The target is the XisI protein from Cyanophyceae.

Target sequence: METITYQQLIKDIIENYAHKHPQDNDIETQIVCDTINNHYLLLYVGWQGEKQIYGCPIHVDIKDNKFWIQRDLTEQGIASQLLESGVSKENIVLGFRSPFNRKFTDFATP

Starting antibody Fv, numbered sequentially along each chain: VH: QVQLQESGPGLVKPSQTLSLTCSFSGFSLSDPGVEVGWIRQPSGKGLEWLAHIRFINYKYYNPSLKSRLTISKDTSKNQVSLKITSVTAADTAVYFCARIEIQDRKIDSWGQGTLVTVSS VL: DIQMTQSTSSLSASVGDRVTITCRASQSIYGTLNWYQQKPGKAVKLLIYWASILESGVPSRFSGSGSGTDYTLTISSLQQEDFATYFCQQSYSGIYTFGQGTKLEIK

A model of the two together, with the target as the first chain:
């Protein structure tokens, strides 16, 4: 797949997740897509009572024409969505695993 | 130390609603990296996932049972509840609540389980 | 649903034996495979996640391997406390399914 196609794919995945998971009025969903440096994030920012809410359920980078999944708290899984969209497993890196532990997955180890 | 404890009615009549409560300690549902779920095991049989719930407003149900299941939480009390409507003998099982670590997609802490018998 | 099959429902062994338990998925699950130990009256215990990563506090005699559809749990030298039922579980794409279990019994 081309890099532009990868950018749109991850943007669509993040946007679809945000639409499926509406939050309470006091929690903002922020979608951050830096298409210049290829950083794609979903953030929750706000308050639940007196407890500050700051979380990042999705963080994906595109590096050297591969998806680097740095954080994935989605229940469906970002890797599985990428595979179902036709991305080869050789173009997916589980960035949230140590370089050593990546050797024991079916995905790329860059 | 992570601990989860189920409580339930023990005995429920057919067609009634089964209500279960999970009380937990050593973690909070306000942690976005964890969720609490329910798994059941009929006598002498395998394990069946039922539902899980997160700190954010999100619930996920086993599609084959979704119409009968309701999961809810009380984050301030560290409690998660499950209701199963219109129970039959097929719902007789040991019911476990458990913590899921979402990033690694692992069920890393389980309660002891509570037996629920549906008897007519 | 992804069906998980443990072809052996019961397995007899002696203390000190090397034991291997197998699990097959109905489709590729890309290593999203966990192993659990269940003993009567005890909480279920996670042993292995992501096919081969040992959970903290689990003895090193337990190991996991596999990829695609075929996965194994190995106990290198069986101990008395290892007699239990073992379940595999897939966590691919958010729906969790379990194998039927393999009961490991004293010979």

All structures and outcomes here are a model's predictions, plausible but untested by experiment.

What does Tyr58Ser do in heavy-chain CDR2?

Result: The mutation is predicted to be harmless, and the starting design remains the running best. Tyrosine rests against the target's His21 and Glu75, whereas serine hydrogen-bonds to Glu75. That bond may offset the loss of the ring.

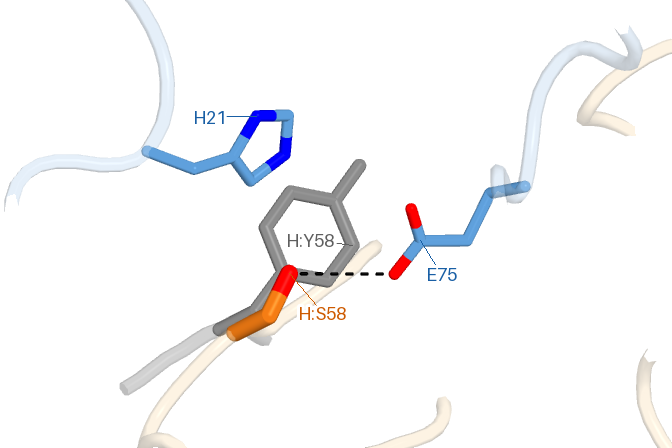
Heavy-chain Tyr58Ser, with the old side chain in gray, the new in orange, and target His21 and Glu75 in blue. Dashes in these pictures mark polar contacts in a single prediction; some don't hold up in repeat predictions, and the text doesn't count them.

How about heavy-chain Tyr58Asn?

Result: It comes out level in the prediction and is not kept. Asparagine still touches target His21 but lets go of Glu75, which suggests that this position can do without an aromatic ring.

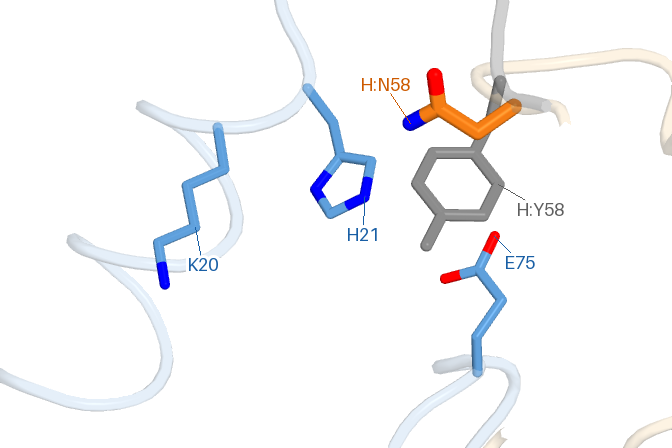
Heavy-chain Tyr58Asn with target Lys20, His21 and Glu75.

What happens with Gln103Tyr in heavy-chain CDR3?

Result: The calculation strongly disfavors it, and it is dropped. Glutamine hydrogen-bonds to the backbone of target Asp72 and lies against Phe96. A bulky ring may not fit there, but the mutant's placement is too uncertain to show what changes.

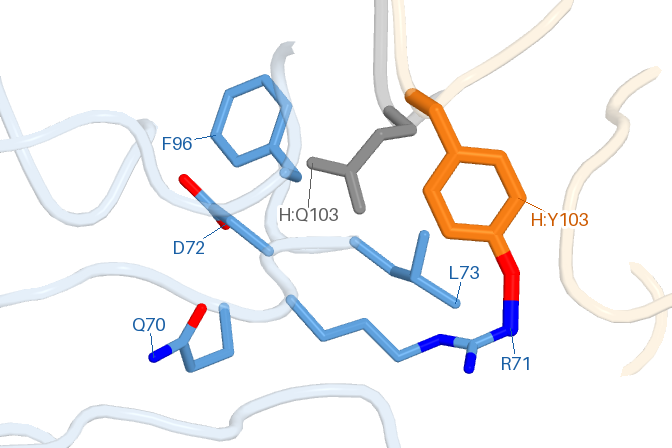
Heavy-chain Gln103Tyr with target Arg71, Asp72, Leu73 and Phe96.

Does Ile53Leu in light-chain CDR2 make a difference?

Result: The prediction hardly moves, so isoleucine stays. Both isomers touch target Arg97 and Asn101. Elsewhere, heavy-chain Arg54 loses touch with target Glu75, and light-chain Ser52 with target Phe104, at no apparent cost.

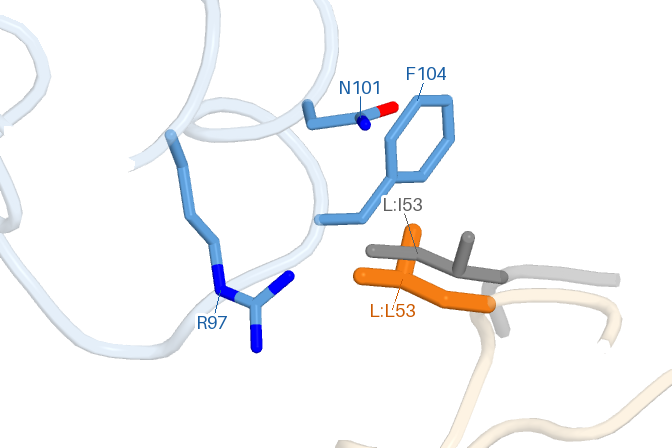
Light-chain Ile53Leu with target Arg97, Asn101 and Phe104.

And next door, light-chain Ser52Thr?

Result: This is predicted to be harmless, and it is not adopted. Either side chain meets target Phe104, so threonine's extra methyl group seems to add little.

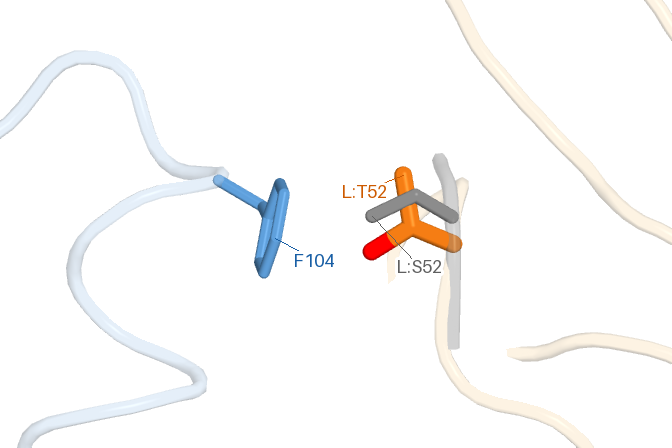
Light-chain Ser52Thr beside target Phe104.

How does Ser93Ala fare in light-chain CDR3?

Result: It roughly ties with the running best in the calculation, and serine stays. Both residues only graze target Glu75 and Gln76, which probably explains why the hydroxyl is dispensable.

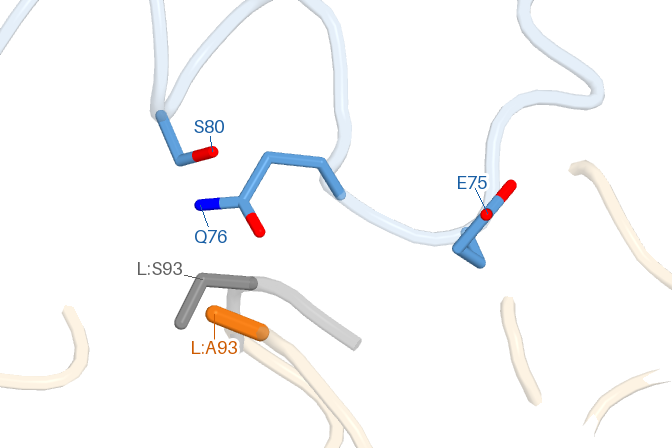
Light-chain Ser93Ala with target Glu75, Gln76 and Ser80.

What comes of Pro32Glu in heavy-chain CDR1?

Result: This mutant comes out ahead in the prediction and becomes the running best. Proline merely brushes target Arg71 and Leu73, while glutamate lies along Arg71 and forms a salt bridge with it. That charge pairing is the likely source of the gain. Heavy-chain Phe55 also picks up target Lys51, and heavy-chain Asn57 hydrogen-bonds to the backbone of target Pro22.

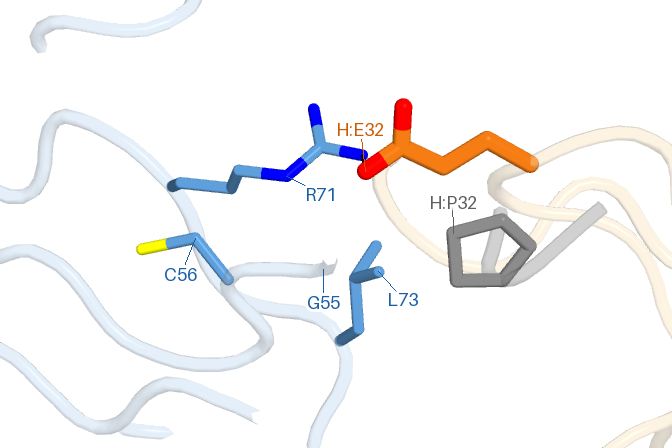
Heavy-chain Pro32Glu with target Gly55, Cys56, Arg71 and Leu73.

In the same loop, what does heavy-chain Ser30Asn do?

Result: The calculation has no real preference, so serine stays. Both neutral side chains sit against target Lys51. The new contacts of heavy-chain Phe55 and Asn57 disappear, hinting that they matter little.

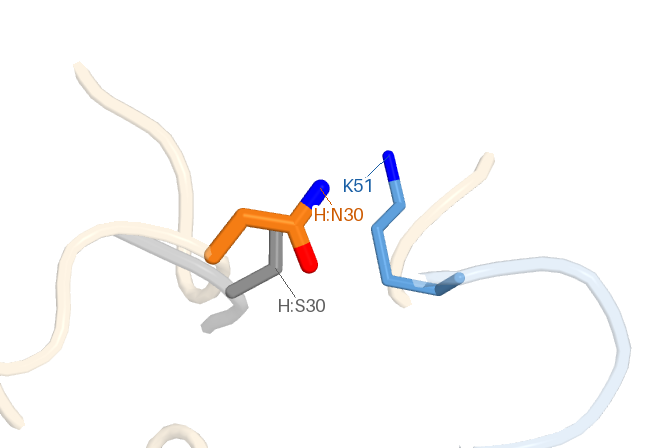
Heavy-chain Ser30Asn beside target Lys51.

What about Tyr30Arg in light-chain CDR1?

Result: It is predicted to be harmful and is set aside. Tyrosine touches target Leu83, Lys89 and Phe107, but arginine keeps only Leu83, and light-chain Trp50, Ile53 and Tyr92 each lose a contact too. A flexible, positive side chain is probably a poor match for two hydrophobic residues and a lysine.

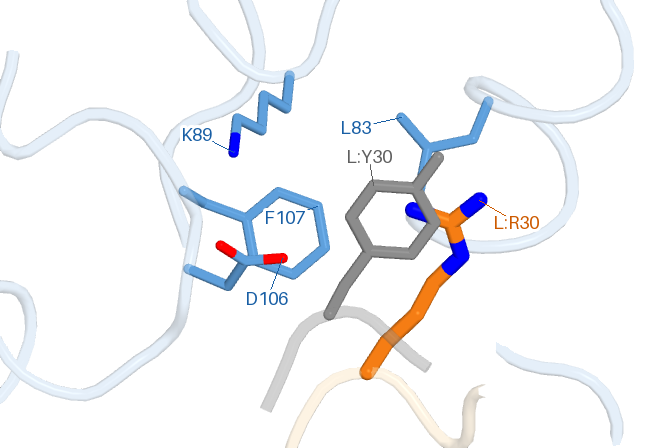
Light-chain Tyr30Arg with target Leu83, Lys89, Asp106 and Phe107.

How do heavy-chain Gln103Glu and light-chain Tyr30Asn and Ile53Asn fare together?

Result: The trio comes out behind in the prediction, and none is kept. Heavy-chain Glu103 trades the hydrogen bond to target Asp72 for a salt bridge with Arg71. Light-chain Asn30 hydrogen-bonds to target Lys89 but leaves Leu83, while light-chain Asn53 replaces packing against target Arg97 and Asn101 with hydrogen bonds. Heavy-chain Asp104 also loses its salt bridge to target Arg97. The new polar contacts may not repay these losses, though no single mutation can be blamed.

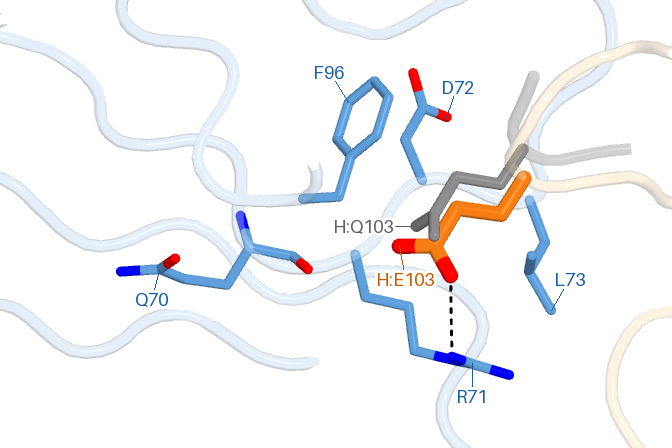
Heavy-chain Gln103Glu with target Arg71, Asp72, Leu73 and Phe96.

What if both CDR3 loops change, through heavy-chain Ile102Asn plus light-chain Tyr92His and Ser93Tyr?

Result: The combination is disfavored by the calculation, and the running best stands. Heavy-chain Asn102 still meets target Leu73, but puts a polar group against that hydrophobic side chain. Light-chain His92 loses tyrosine's contact with target Ser80, while light-chain Tyr93 reaches beyond serine to hydrogen-bond with target Gln76 and Glu84. This mutant alone cannot separate the three effects.

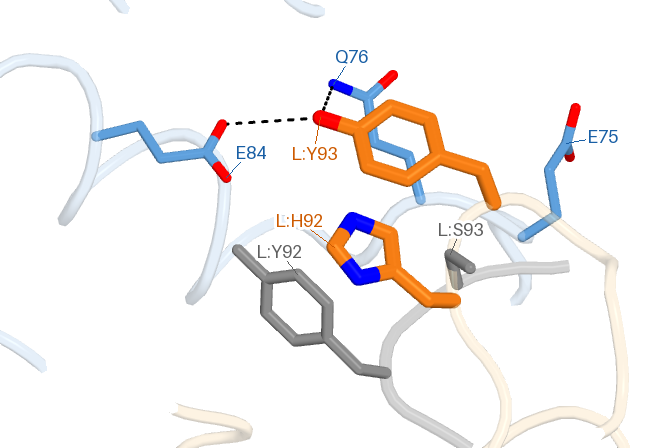
Light-chain Ser93Tyr and Tyr92His near target Glu75, Gln76 and Glu84, with the old binder overlaid on the new pose.

What does light-chain Tyr92His do by itself?

Result: Alone it is predicted to be harmless, though it is not carried forward. Here histidine touches target Ser80 as tyrosine does. The previous setback therefore probably involves the other two mutations, or an interplay among the three.

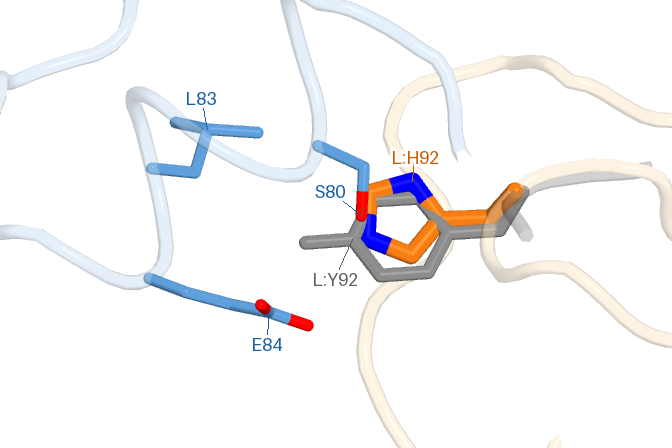
Light-chain Tyr92His with target Ser80, Leu83 and Glu84.

What follows from combining heavy-chain Ser30Asp and Tyr58His with light-chain Ser52Ala?

Result: The calculation favors this mutant, and all three mutations enter the running best. Heavy-chain Asp30 adds a salt bridge to target Lys51, which serine only touched. Heavy-chain His58 keeps target His21 and exchanges its Glu75 contacts for a hydrogen bond to Gln23. Light-chain Ala52 settles against target Phe104, which serine was just skimming. The salt bridge is a plausible cause, since neutral asparagine brought no gain there, but the aspartate is never tested alone.

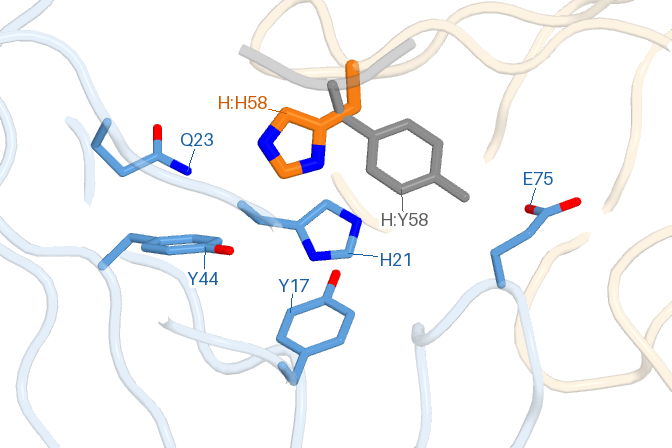
Heavy-chain Tyr58His with target Tyr17, His21, Gln23, Tyr44 and Glu75.

What does a charge reversal, Glu35Arg, do in heavy-chain CDR1?

Result: It is predicted to be helpful and joins the running best. The old glutamate sits near target Glu75, where like charges should repel. Arginine instead forms a salt bridge with Glu75 and hydrogen-bonds to the backbone of target Leu73, a bond that heavy-chain Arg54 gives up. Turning repulsion into attraction likely explains the gain, perhaps aided by new contacts from heavy-chain Phe55 to target Gln48 and Lys51.

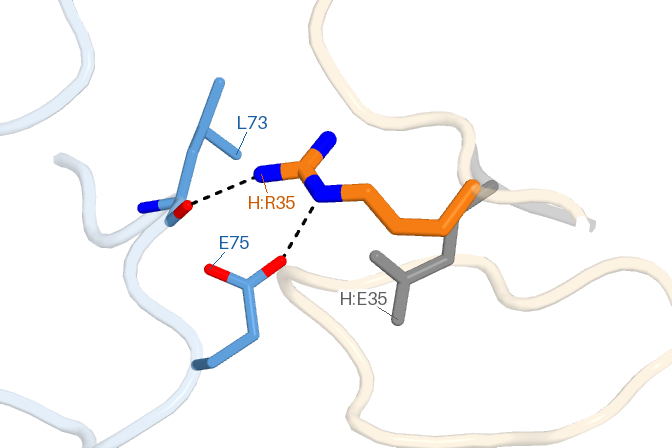
Heavy-chain Glu35Arg with target Leu73 and Glu75.

How does Tyr60Arg in heavy-chain CDR2 fare alongside light-chain Tyr30Val and Ser93Tyr?

Result: The prediction puts this mutant behind, and it is discarded. Heavy-chain Arg60 touches target Glu75 but loses tyrosine's hydrogen bonds to it and to His21. Light-chain Val30 keeps target Leu83 and Phe107 but no longer reaches Lys89 or Asp106, while light-chain Tyr93 gains a hydrogen bond to target Glu84. Removing two well-connected tyrosines may outweigh that bond, though the individual effects are unknown.

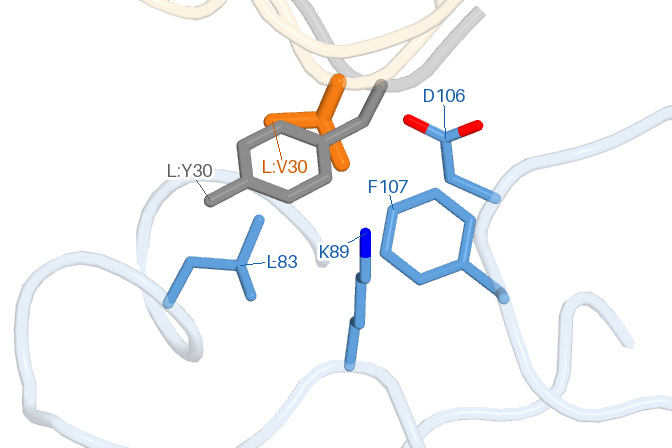
Light-chain Tyr30Val with target Leu83, Lys89, Asp106 and Phe107.

The best design overall carries heavy-chain Ser30Asp, Pro32Glu, Glu35Arg and Tyr58His, plus light-chain Ser52Ala. It comes out far ahead of the start in the prediction, and its interface is modelled with confidence.

Its sequence: VH: QVQLQESGPGLVKPSQTLSLTCSFSGFSLDDEGVRVGWIRQPSGKGLEWLAHIRFINHKYYNPSLKSRLTISKDTSKNQVSLKITSVTAADTAVYFCARIEIQDRKIDSWGQGTLVTVSS VL: DIQMTQSTSSLSASVGDRVTITCRASQSIYGTLNWYQQKPGKAVKLLIYWAAILESGVPSRFSGSGSGTDYTLTISSLQQEDFATYFCQQSYSGIYTFGQGTKLEIK

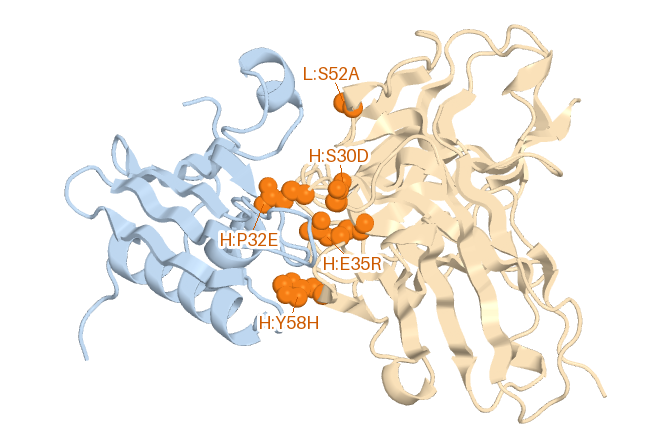
The whole final complex, with the target in pale blue, the binder in pale orange and the mutated side chains as orange spheres.

So what does XisI want from a binder? The predictions chiefly favor complementary charges in heavy-chain CDR1: glutamate at 32 for target Arg71, arginine at 35 for target Glu75 and, less certainly, aspartate at 30 for target Lys51.

They also favor keeping heavy-chain Gln103, whose slim amide reaches the backbone of target Asp72, and light-chain Tyr30, whose ring spans target Leu83 and Phe107. On weaker evidence from combined mutations, heavy-chain Tyr60 seems to suit target His21 and Glu75, hydrophobic heavy-chain Ile102 to suit target Leu73, and acidic heavy-chain Asp104 to suit target Arg97. Heavy-chain position 58 and light-chain positions 52, 53 and 92 tolerate the single substitutions tried.

The calculations argue against an acid at heavy-chain 35, tyrosine at heavy-chain 103 and arginine at light-chain 30. Extra hydrogen bonds are no guarantee either, since several mutants that gain them while giving up established packing come out behind.